The target was a transglutaminase from Betaproteobacteria, or possibly one domain of it. Its site was a largely hydrophobic patch of strands, bordered by arginines and by a loop rich in glycine, alanine and threonine.

Target sequence: MLLIANWYATASPDLALLQQQLVARFGPARINLLHDWGRLVASASTLSDAEKLRRINDFFNQNIGFDDDRAIWQESDYWATPLETIGRGRGDCEDFAIAKYFSLQLAGVPVRKMRLIYVRASTPTATGTAQQAHMVLAYYANARAEPVLLDNLQGSIQPASRRRDLQPVFSFNGEGIYPGIAGTTTASAGPLGRLSRWERLLQRARSEGFH

Starting nanobody: QVQLQESGGGLVQPGSSLRLSCAASGFTFSDYNMHWVRQAPGKGPEWVSIISYDGDFTNYATSVKGRFSISRDNPSKTLYLQMNSLRPEDSAVYYCARLKGWIMPTDDADLEYYYRGQGTQVTVSS

Backbone model:
Amino acid sequence: MLLIANWYATASPDLALLQQQLVARFGPARINLLHDWGRLVASASTLSDAEKLRRINDFFNQNIGFDDDRAIWQESDYWATPLETIGRGRGDCEDFAIAKYFSLQLAGVPVRKMRLIYVRASTPTATGTAQQAHMVLAYYANARAEPVLLDNLQGSIQPASRRRDLQPVFSFNGEGIYPGIAGTTTASAGPLGRLSRWERLLQRARSEGFH
Amino acid sequence: QVQLQESGGGLVQPGSSLRLSCAASGFTFSDYNMHWVRQAPGKGPEWVSIISYDGDFTNYATSVKGRFSISRDNPSKTLYLQMNSLRPEDSAVYYCARLKGWIMPTDDADLEYYYRGQGTQVTVSS
Repeated sequence: MLLIANWYATASPDLALLQQQLVARFGPARINLLHDWGRLVASASTLSDAEKLRRINDFFNQNIGFDDDRAIWQESDYWATPLETIGRGRGDCEDFAIAKYFSLQLAGVPVRKMRLIYVRASTPTATGTAQQAHMVLAYYANARAEPVLLDNLQGSIQPASRRRDLQPVFSFNGEGIYPGIAGTTTASAGPLGRLSRWERLLQRARSEGFH
Repeated sequence: QVQLQESGGGLVQPGSSLRLSCAASGFTFSDYNMHWVRQAPGKGPEWVSIISYDGDFTNYATSVKGRFSISRDNPSKTLYLQMNSLRPEDSAVYYCARLKGWIMPTDDADLEYYYRGQGTQVTVSS
């Protein structure tokens, strides 16, 4: 009863508006998935951060197909909102990380504890190593803590120390864009493409009803 | 073992230019973003600049933006800081720096988050 006012005060998206847009853009096939997502976010809001991470990670990994047309050879020019990812039922690693980020924020995880991190991923080859663009979601339980990483390519949530194959290049969240994992220094409005994709994604998310 | 060695500091007059260099070894230089951090006598450290691993992204503290330019040469494993229009308040020990890991700095100027060298002294006085 009282929680209805608190729900709206925590900037929950209008589910009716999301459903109208989902049907108009992607058809009715995934209406139930959208409602399942809405119920998940609402029910997770009172759980520990660890439970929020587990449940939201599992939701996307179990319900969204990984895009066979991965951008490892050609980086994707388009980053999807959670609505777009749910509506299509598919996504690449950026789409998974971004959808999880917004879902956790809506479930009450503070923005300051989360970073989307654009990384270089090193993979051994016959002649050395290959470098690939990738994106992960980092969660920091507290200041000076080693983060855990949500990475759809690794299956489980792991501490960053287990990911020696990854080197951070940029990180970002709703508060700003940061070089590497810098804490208080914001990136200039200079990095072409990546800044533009994040800004365009934020604009679409706001028009969809996300805050 | 990560090793960083800064050079190119000196005593100069206001308005002068200096170019700092940093020789890196003990790690794959081209895999890491690099930083400059400075510390004036009796003051806390101040973050100065970052350059991405490939050189395509740079950023600067507001106190030096427009006057300083960070660059790198990955084949020679060398980081540079071109300092133009130097002012007395730029006087400091300058450190070439690389972040140690994934822990988010609470203060980007906090040298404990970085591997760094011994530093090079820059003194700007009339």

All structures and binding outcomes here were computed, and none was measured. Numbering runs sequentially along each chain, without an antibody scheme. Each variant was compared with its parent, the best design up to that point.

## Variant 1: positions 31 and 57

Carrying asparagine in place of Asp31 and tyrosine in place of Phe57, the nanobody was predicted to bind more strongly than the starting design. In CDR1, Asp31 had formed a salt bridge with target Arg120. Asn31 instead hydrogen-bonded to target Arg120 and Gln131 and lay against Gln167. In CDR2, Tyr57 kept the contact with target Pro179 but lost Phe170. The amide's wider network may have outweighed the lost charge pair, though neither swap was tested alone. Both were carried forward.

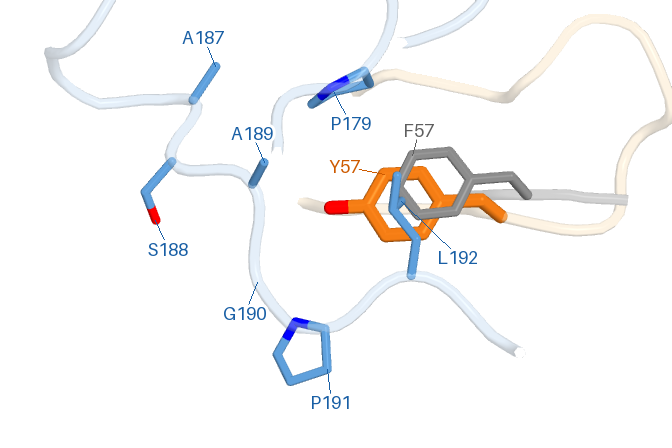
Tyrosine (orange) in place of Phe57 (gray), with target residues in blue, including Pro179, Ala187 and Leu192. Throughout, dashed lines are the polar contacts of just the one model drawn; the text counts only contacts that most of the models share.

## Variant 2: positions 102 and 108

Within CDR3, isoleucine in place of Trp102 and tyrosine in place of Asp108 strongly disfavored predicted binding. Trp102 had filled a hydrophobic target pocket lined by Ile117, Val119, Pro147, Leu149, Ala160, Leu166 and Pro168, while Asp108 had hydrogen-bonded to the backbone of target Gly183. The variant could not be placed reliably, and either swap could have been responsible.

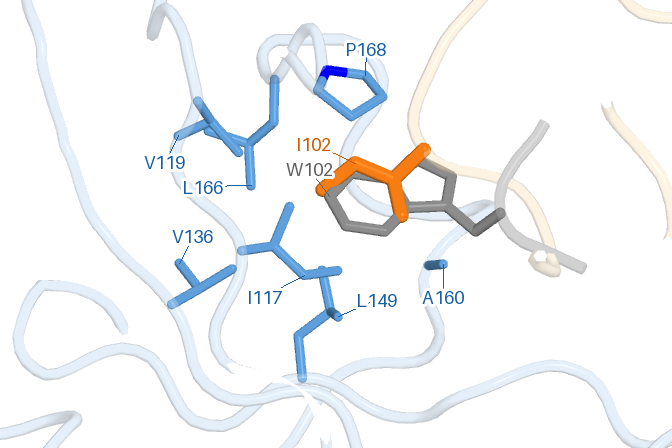
Isoleucine in place of Trp102, with target residues including Ile117, Leu149 and Leu166.

## Variant 3: positions 103 and 105

If phenylalanine stood in place of Ile103 and threonine in place of Pro105, binding was expected to be much poorer. In the parent's CDR3, Ile103 had rested against target Arg144 and Glu146, and Pro105 had only grazed target residues 181 to 183. No dependable complex emerged. Losing proline's rigidity beside Trp102 might have mattered, as might the bulkier ring.

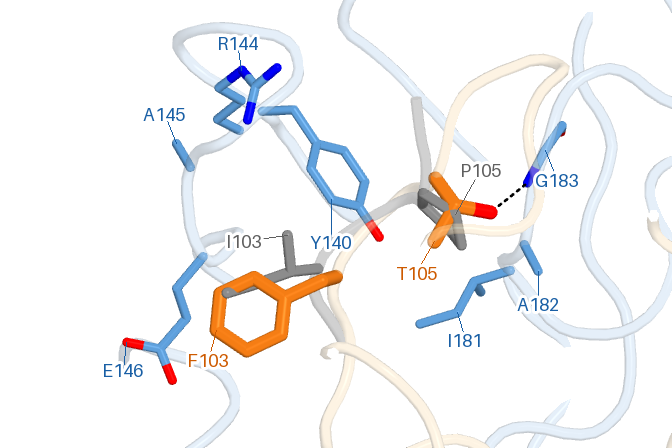
Phenylalanine in place of Ile103 and threonine in place of Pro105, with target residues including Arg144, Glu146 and Ala182.

## Variant 4: positions 31 and 107

Introduced into the parent, tyrosine in place of Asn31 and threonine in place of Asp107 produced little net change in modelled binding. Tyr31 still lay against target Arg120 and Gln167, but traded the amide's hydrogen bonds for one from its own backbone to Gln167. Position 107 in CDR3 made no lasting contact either way. The nanobody shifted, gaining and losing contacts in ways that apparently balanced, and the parent was kept.

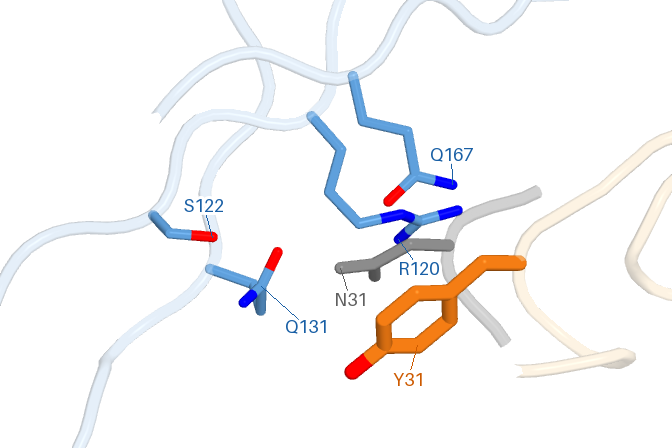
Tyrosine in place of Asn31, with target Arg120, Ser122, Gln131 and Gln167.

## Variant 5: position 102

With valine in place of Trp102, the target was predicted to be bound far worse than by the parent. No trustworthy pose remained, and this time a single swap was responsible. Valine is hydrophobic but presumably too short to fill the pocket that the indole had spanned.

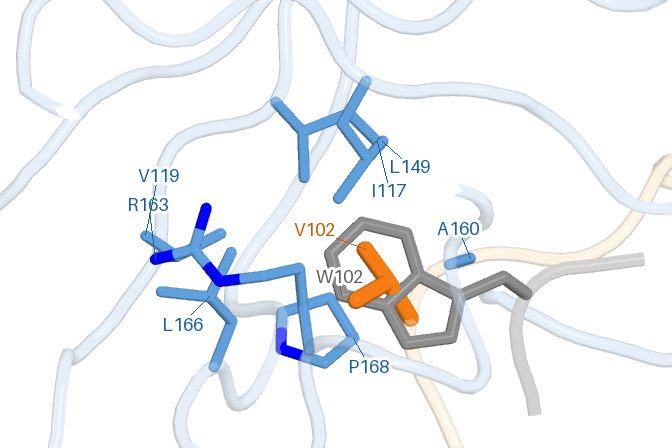
Valine in place of Trp102, with target residues including Ile117, Leu149 and Pro168.

## Variant 6: positions 32 and 57

The variant with aspartate in place of Tyr32 and arginine in place of Tyr57 was computed to bind far worse. Tyr32 in CDR1 had leaned on and hydrogen-bonded to target Gln167, and Tyr57 had covered target Pro179. Charged groups probably substituted poorly for one or both rings, but the new geometry was too uncertain to interpret.

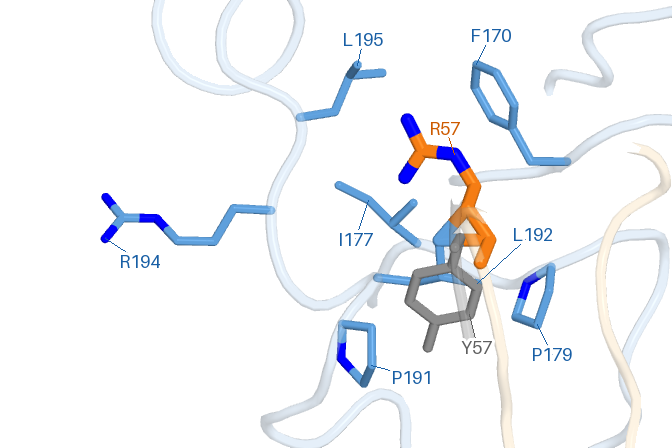
Arginine in place of Tyr57, with target residues including Phe170, Pro179 and Arg194.

## Variant 7: positions 99 and 104

Carrying proline in place of Leu99 and isoleucine in place of Met104, the nanobody was predicted to bind more strongly than its parent. Leu99 had only brushed target Ile181, and Pro99 made no steady contact. Ile104 retained methionine's contacts with target Arg115 and Tyr140 and added Ile181. The branched side chain may have fitted more snugly, or proline may have steadied CDR3. Both swaps entered the new parent.

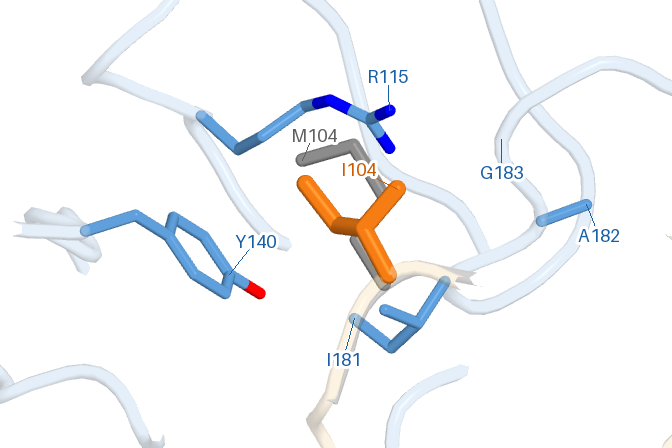
Isoleucine in place of Met104, with target residues including Arg115, Tyr140 and Ile181.

## Variant 8: position 104

Within CDR3, threonine in place of Ile104 had a roughly neutral influence on predicted binding. Packing against target Arg115, Tyr140 and Ile181 gave way to a hydrogen bond with Tyr140. Threonine is also β-branched, and its hydroxyl may have repaid the lost packing, although contacts at binder Tyr57 and Thr106 changed too. Isoleucine stayed.

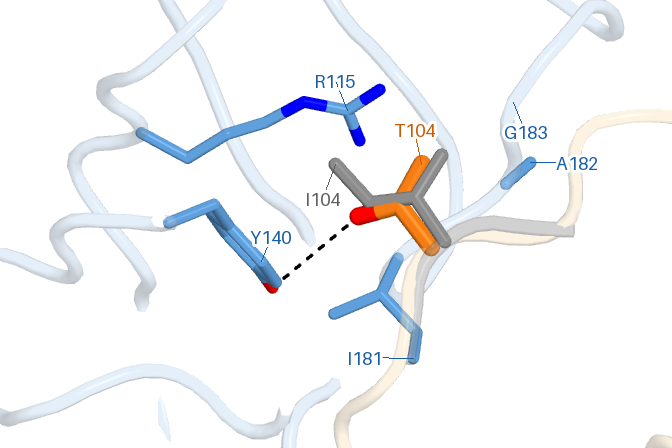
Threonine in place of Ile104, with target residues including Arg115, Tyr140 and Ile181.

## Variant 9: positions 102 and 113

If phenylalanine stood in place of Trp102 and glutamate in place of Tyr113, binding was expected to be much poorer. Trp102 had occupied the pocket, whereas Tyr113 in CDR3 had merely skimmed target Ile181 and Ala182. The smaller ring may have left a cavity, but without a credible pose or separate swaps, glutamate could not be excluded.

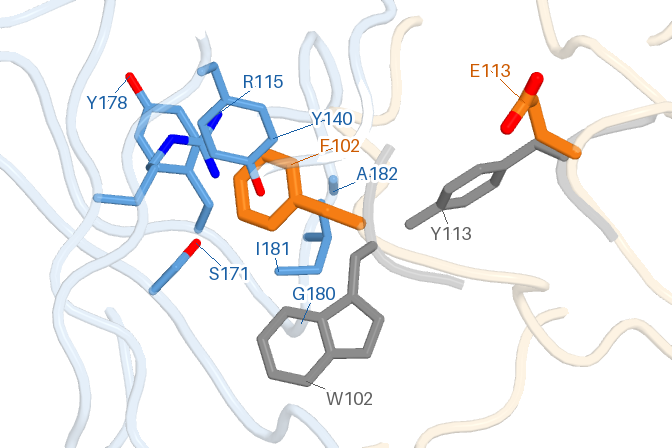
Phenylalanine in place of Trp102 and glutamate in place of Tyr113, laid onto the earlier design's pose, with target residues including Tyr140, Ile181 and Ala182.

## Variant 10: positions 53 and 103

Introduced into the parent, glutamine in place of Tyr53 and arginine in place of Ile103 left modelled binding about the same. In CDR2, Gln53 lost tyrosine's contact with target Arg120, kept Val169 and hydrogen-bonded to the Pro168 backbone. Where Ile103 had leaned on target Arg144, Arg103 bonded to that residue's backbone and lay along Ala145 and Glu146. Polar contacts seemed to compensate for lost packing, and neither swap was kept.

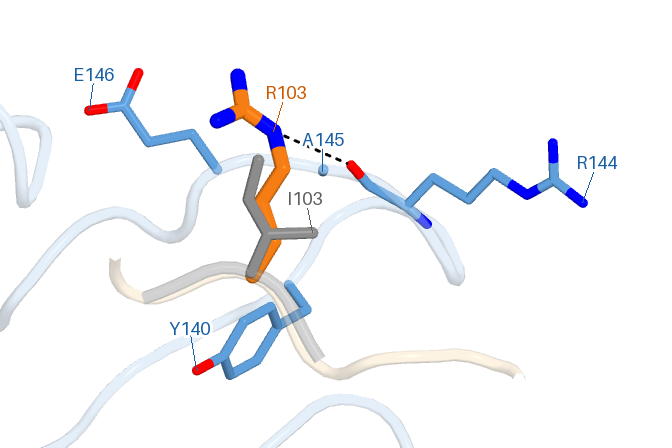
Arginine in place of Ile103, with target Tyr140, Arg144, Ala145 and Glu146.

## Variant 11: positions 53 and 108

With leucine in place of Tyr53 and threonine in place of Asp108, the target was predicted to be bound far worse. Leu53 kept target Val169 but lost Arg120. Asp108 had hydrogen-bonded to the backbone of target Gly183, Thr184 and Thr185 and to both threonine hydroxyls, whereas Thr108 scarcely reached Gly183. A carboxylate suits such a cluster of donors, so its removal was the likelier cause, though it was not isolated.

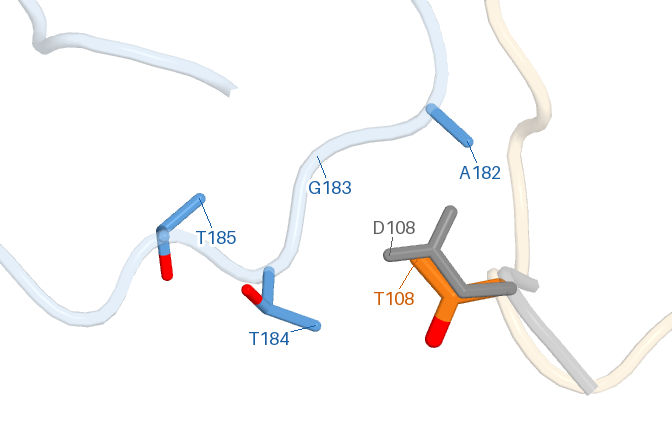
Threonine in place of Asp108, with target Ala182, Gly183, Thr184 and Thr185.

## Variant 12: positions 57 and 113

The variant with aspartate in place of Tyr57 and valine in place of Tyr113 was computed to bind far worse. Tyr57 had lain over target Pro179 and Gly190, while Tyr113 had made only glancing contact. No reliable arrangement was found. As in variant 6, a charge beside Pro179 was a plausible culprit, again confounded by a second swap.

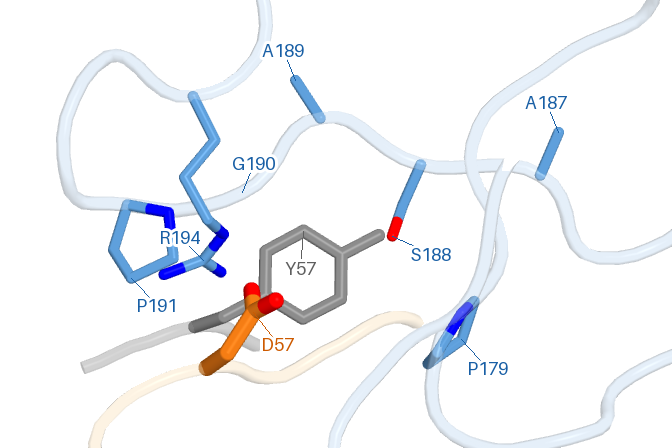
Aspartate in place of Tyr57, with target residues including Pro179, Gly190 and Arg194.

## Variant 13: position 104

Carrying aspartate in place of Ile104, the nanobody was predicted to be a far weaker binder. Isoleucine had nestled among target Arg115, Tyr140 and Ile181, but the variant yielded no convincing pose. Stripping water from a carboxylate there probably cost more than pairing with Arg115 could return.

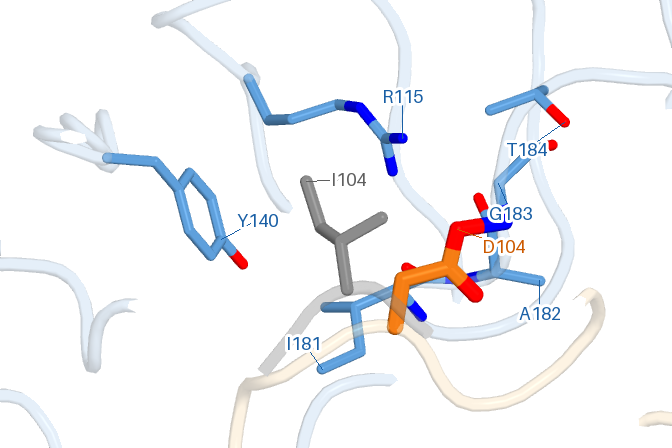
Aspartate in place of Ile104, with target residues including Arg115, Tyr140 and Ile181.

## Variant 14: position 104

Within CDR3, tryptophan in place of Ile104 strongly disfavored predicted binding. Its contacts could not be assigned with confidence. Since methionine, isoleucine and threonine had all been accommodated, the indole was probably too large for the space between target Tyr140 and Ile181.

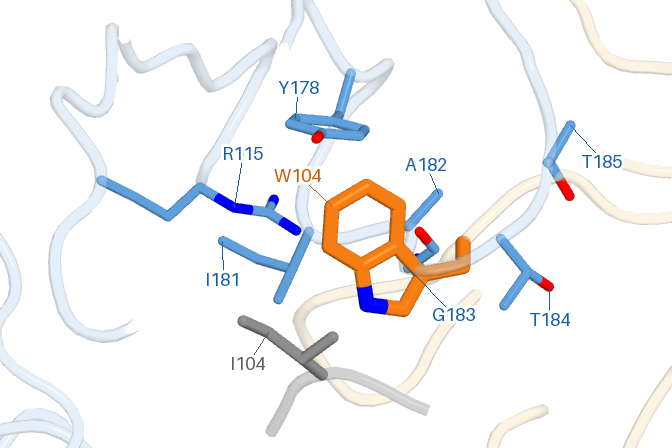
Tryptophan in place of Ile104, laid onto the earlier design's pose, with target residues including Arg115, Tyr178 and Ile181.

## Variant 15: position 106

If leucine stood in place of Thr106, binding was expected to be better. This CDR3 threonine had both touched and hydrogen-bonded to target Arg144, and leucine kept only the packing. Binder Tyr57 also regained target Phe170 and left Gly190. Nonpolar contact with arginine's aliphatic stem may have been worth more than the hydrogen bond. The swap was kept.

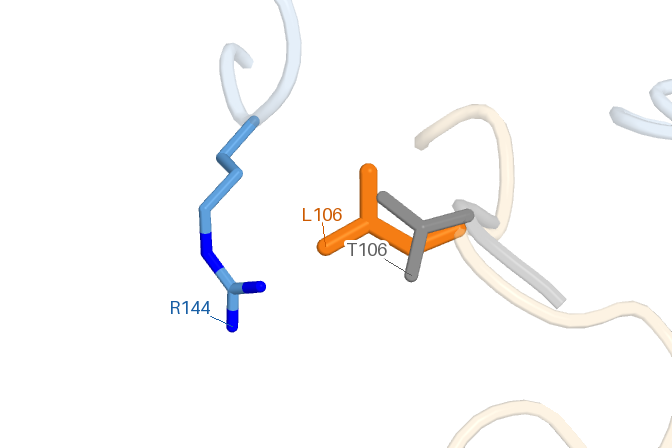
Leucine in place of Thr106, with target Arg144.

## What the target wanted

Variant 15 was the best overall, with predicted binding far better than at the start. It carried Asn31, Tyr57, Pro99, Ile104 and Leu106.

Final sequence: QVQLQESGGGLVQPGSSLRLSCAASGFTFSNYNMHWVRQAPGKGPEWVSIISYDGDYTNYATSVKGRFSISRDNPSKTLYLQMNSLRPEDSAVYYCARPKGWIIPLDDADLEYYYRGQGTQVTVSS

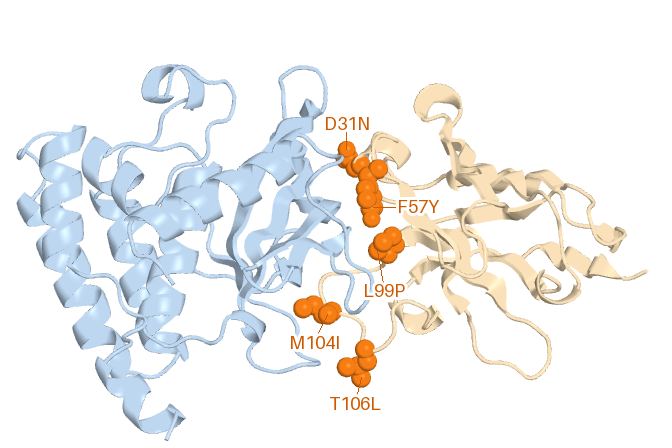
The final complex, with the target pale blue, the binder pale orange and side chains that differ from the start as orange spheres.

The predictions favored an interface built around binder Trp102 in the hydrophobic pocket, with a medium-sized, uncharged residue at 104 and leucine at 106 against target Arg144. Less directly, through paired swaps, they favored aspartate at 108 facing the target's 183 to 185 loop, an aromatic ring at 57 over target Pro179, and a neutral hydrogen-bonding residue at 31 beside target Arg120. Binder positions 53 and 103 tolerated polar replacements made together. The predictions argued against shrinking Trp102, against aspartate or great bulk at 104 and, more tentatively, against charge at 57 or losing the carboxylate at 108.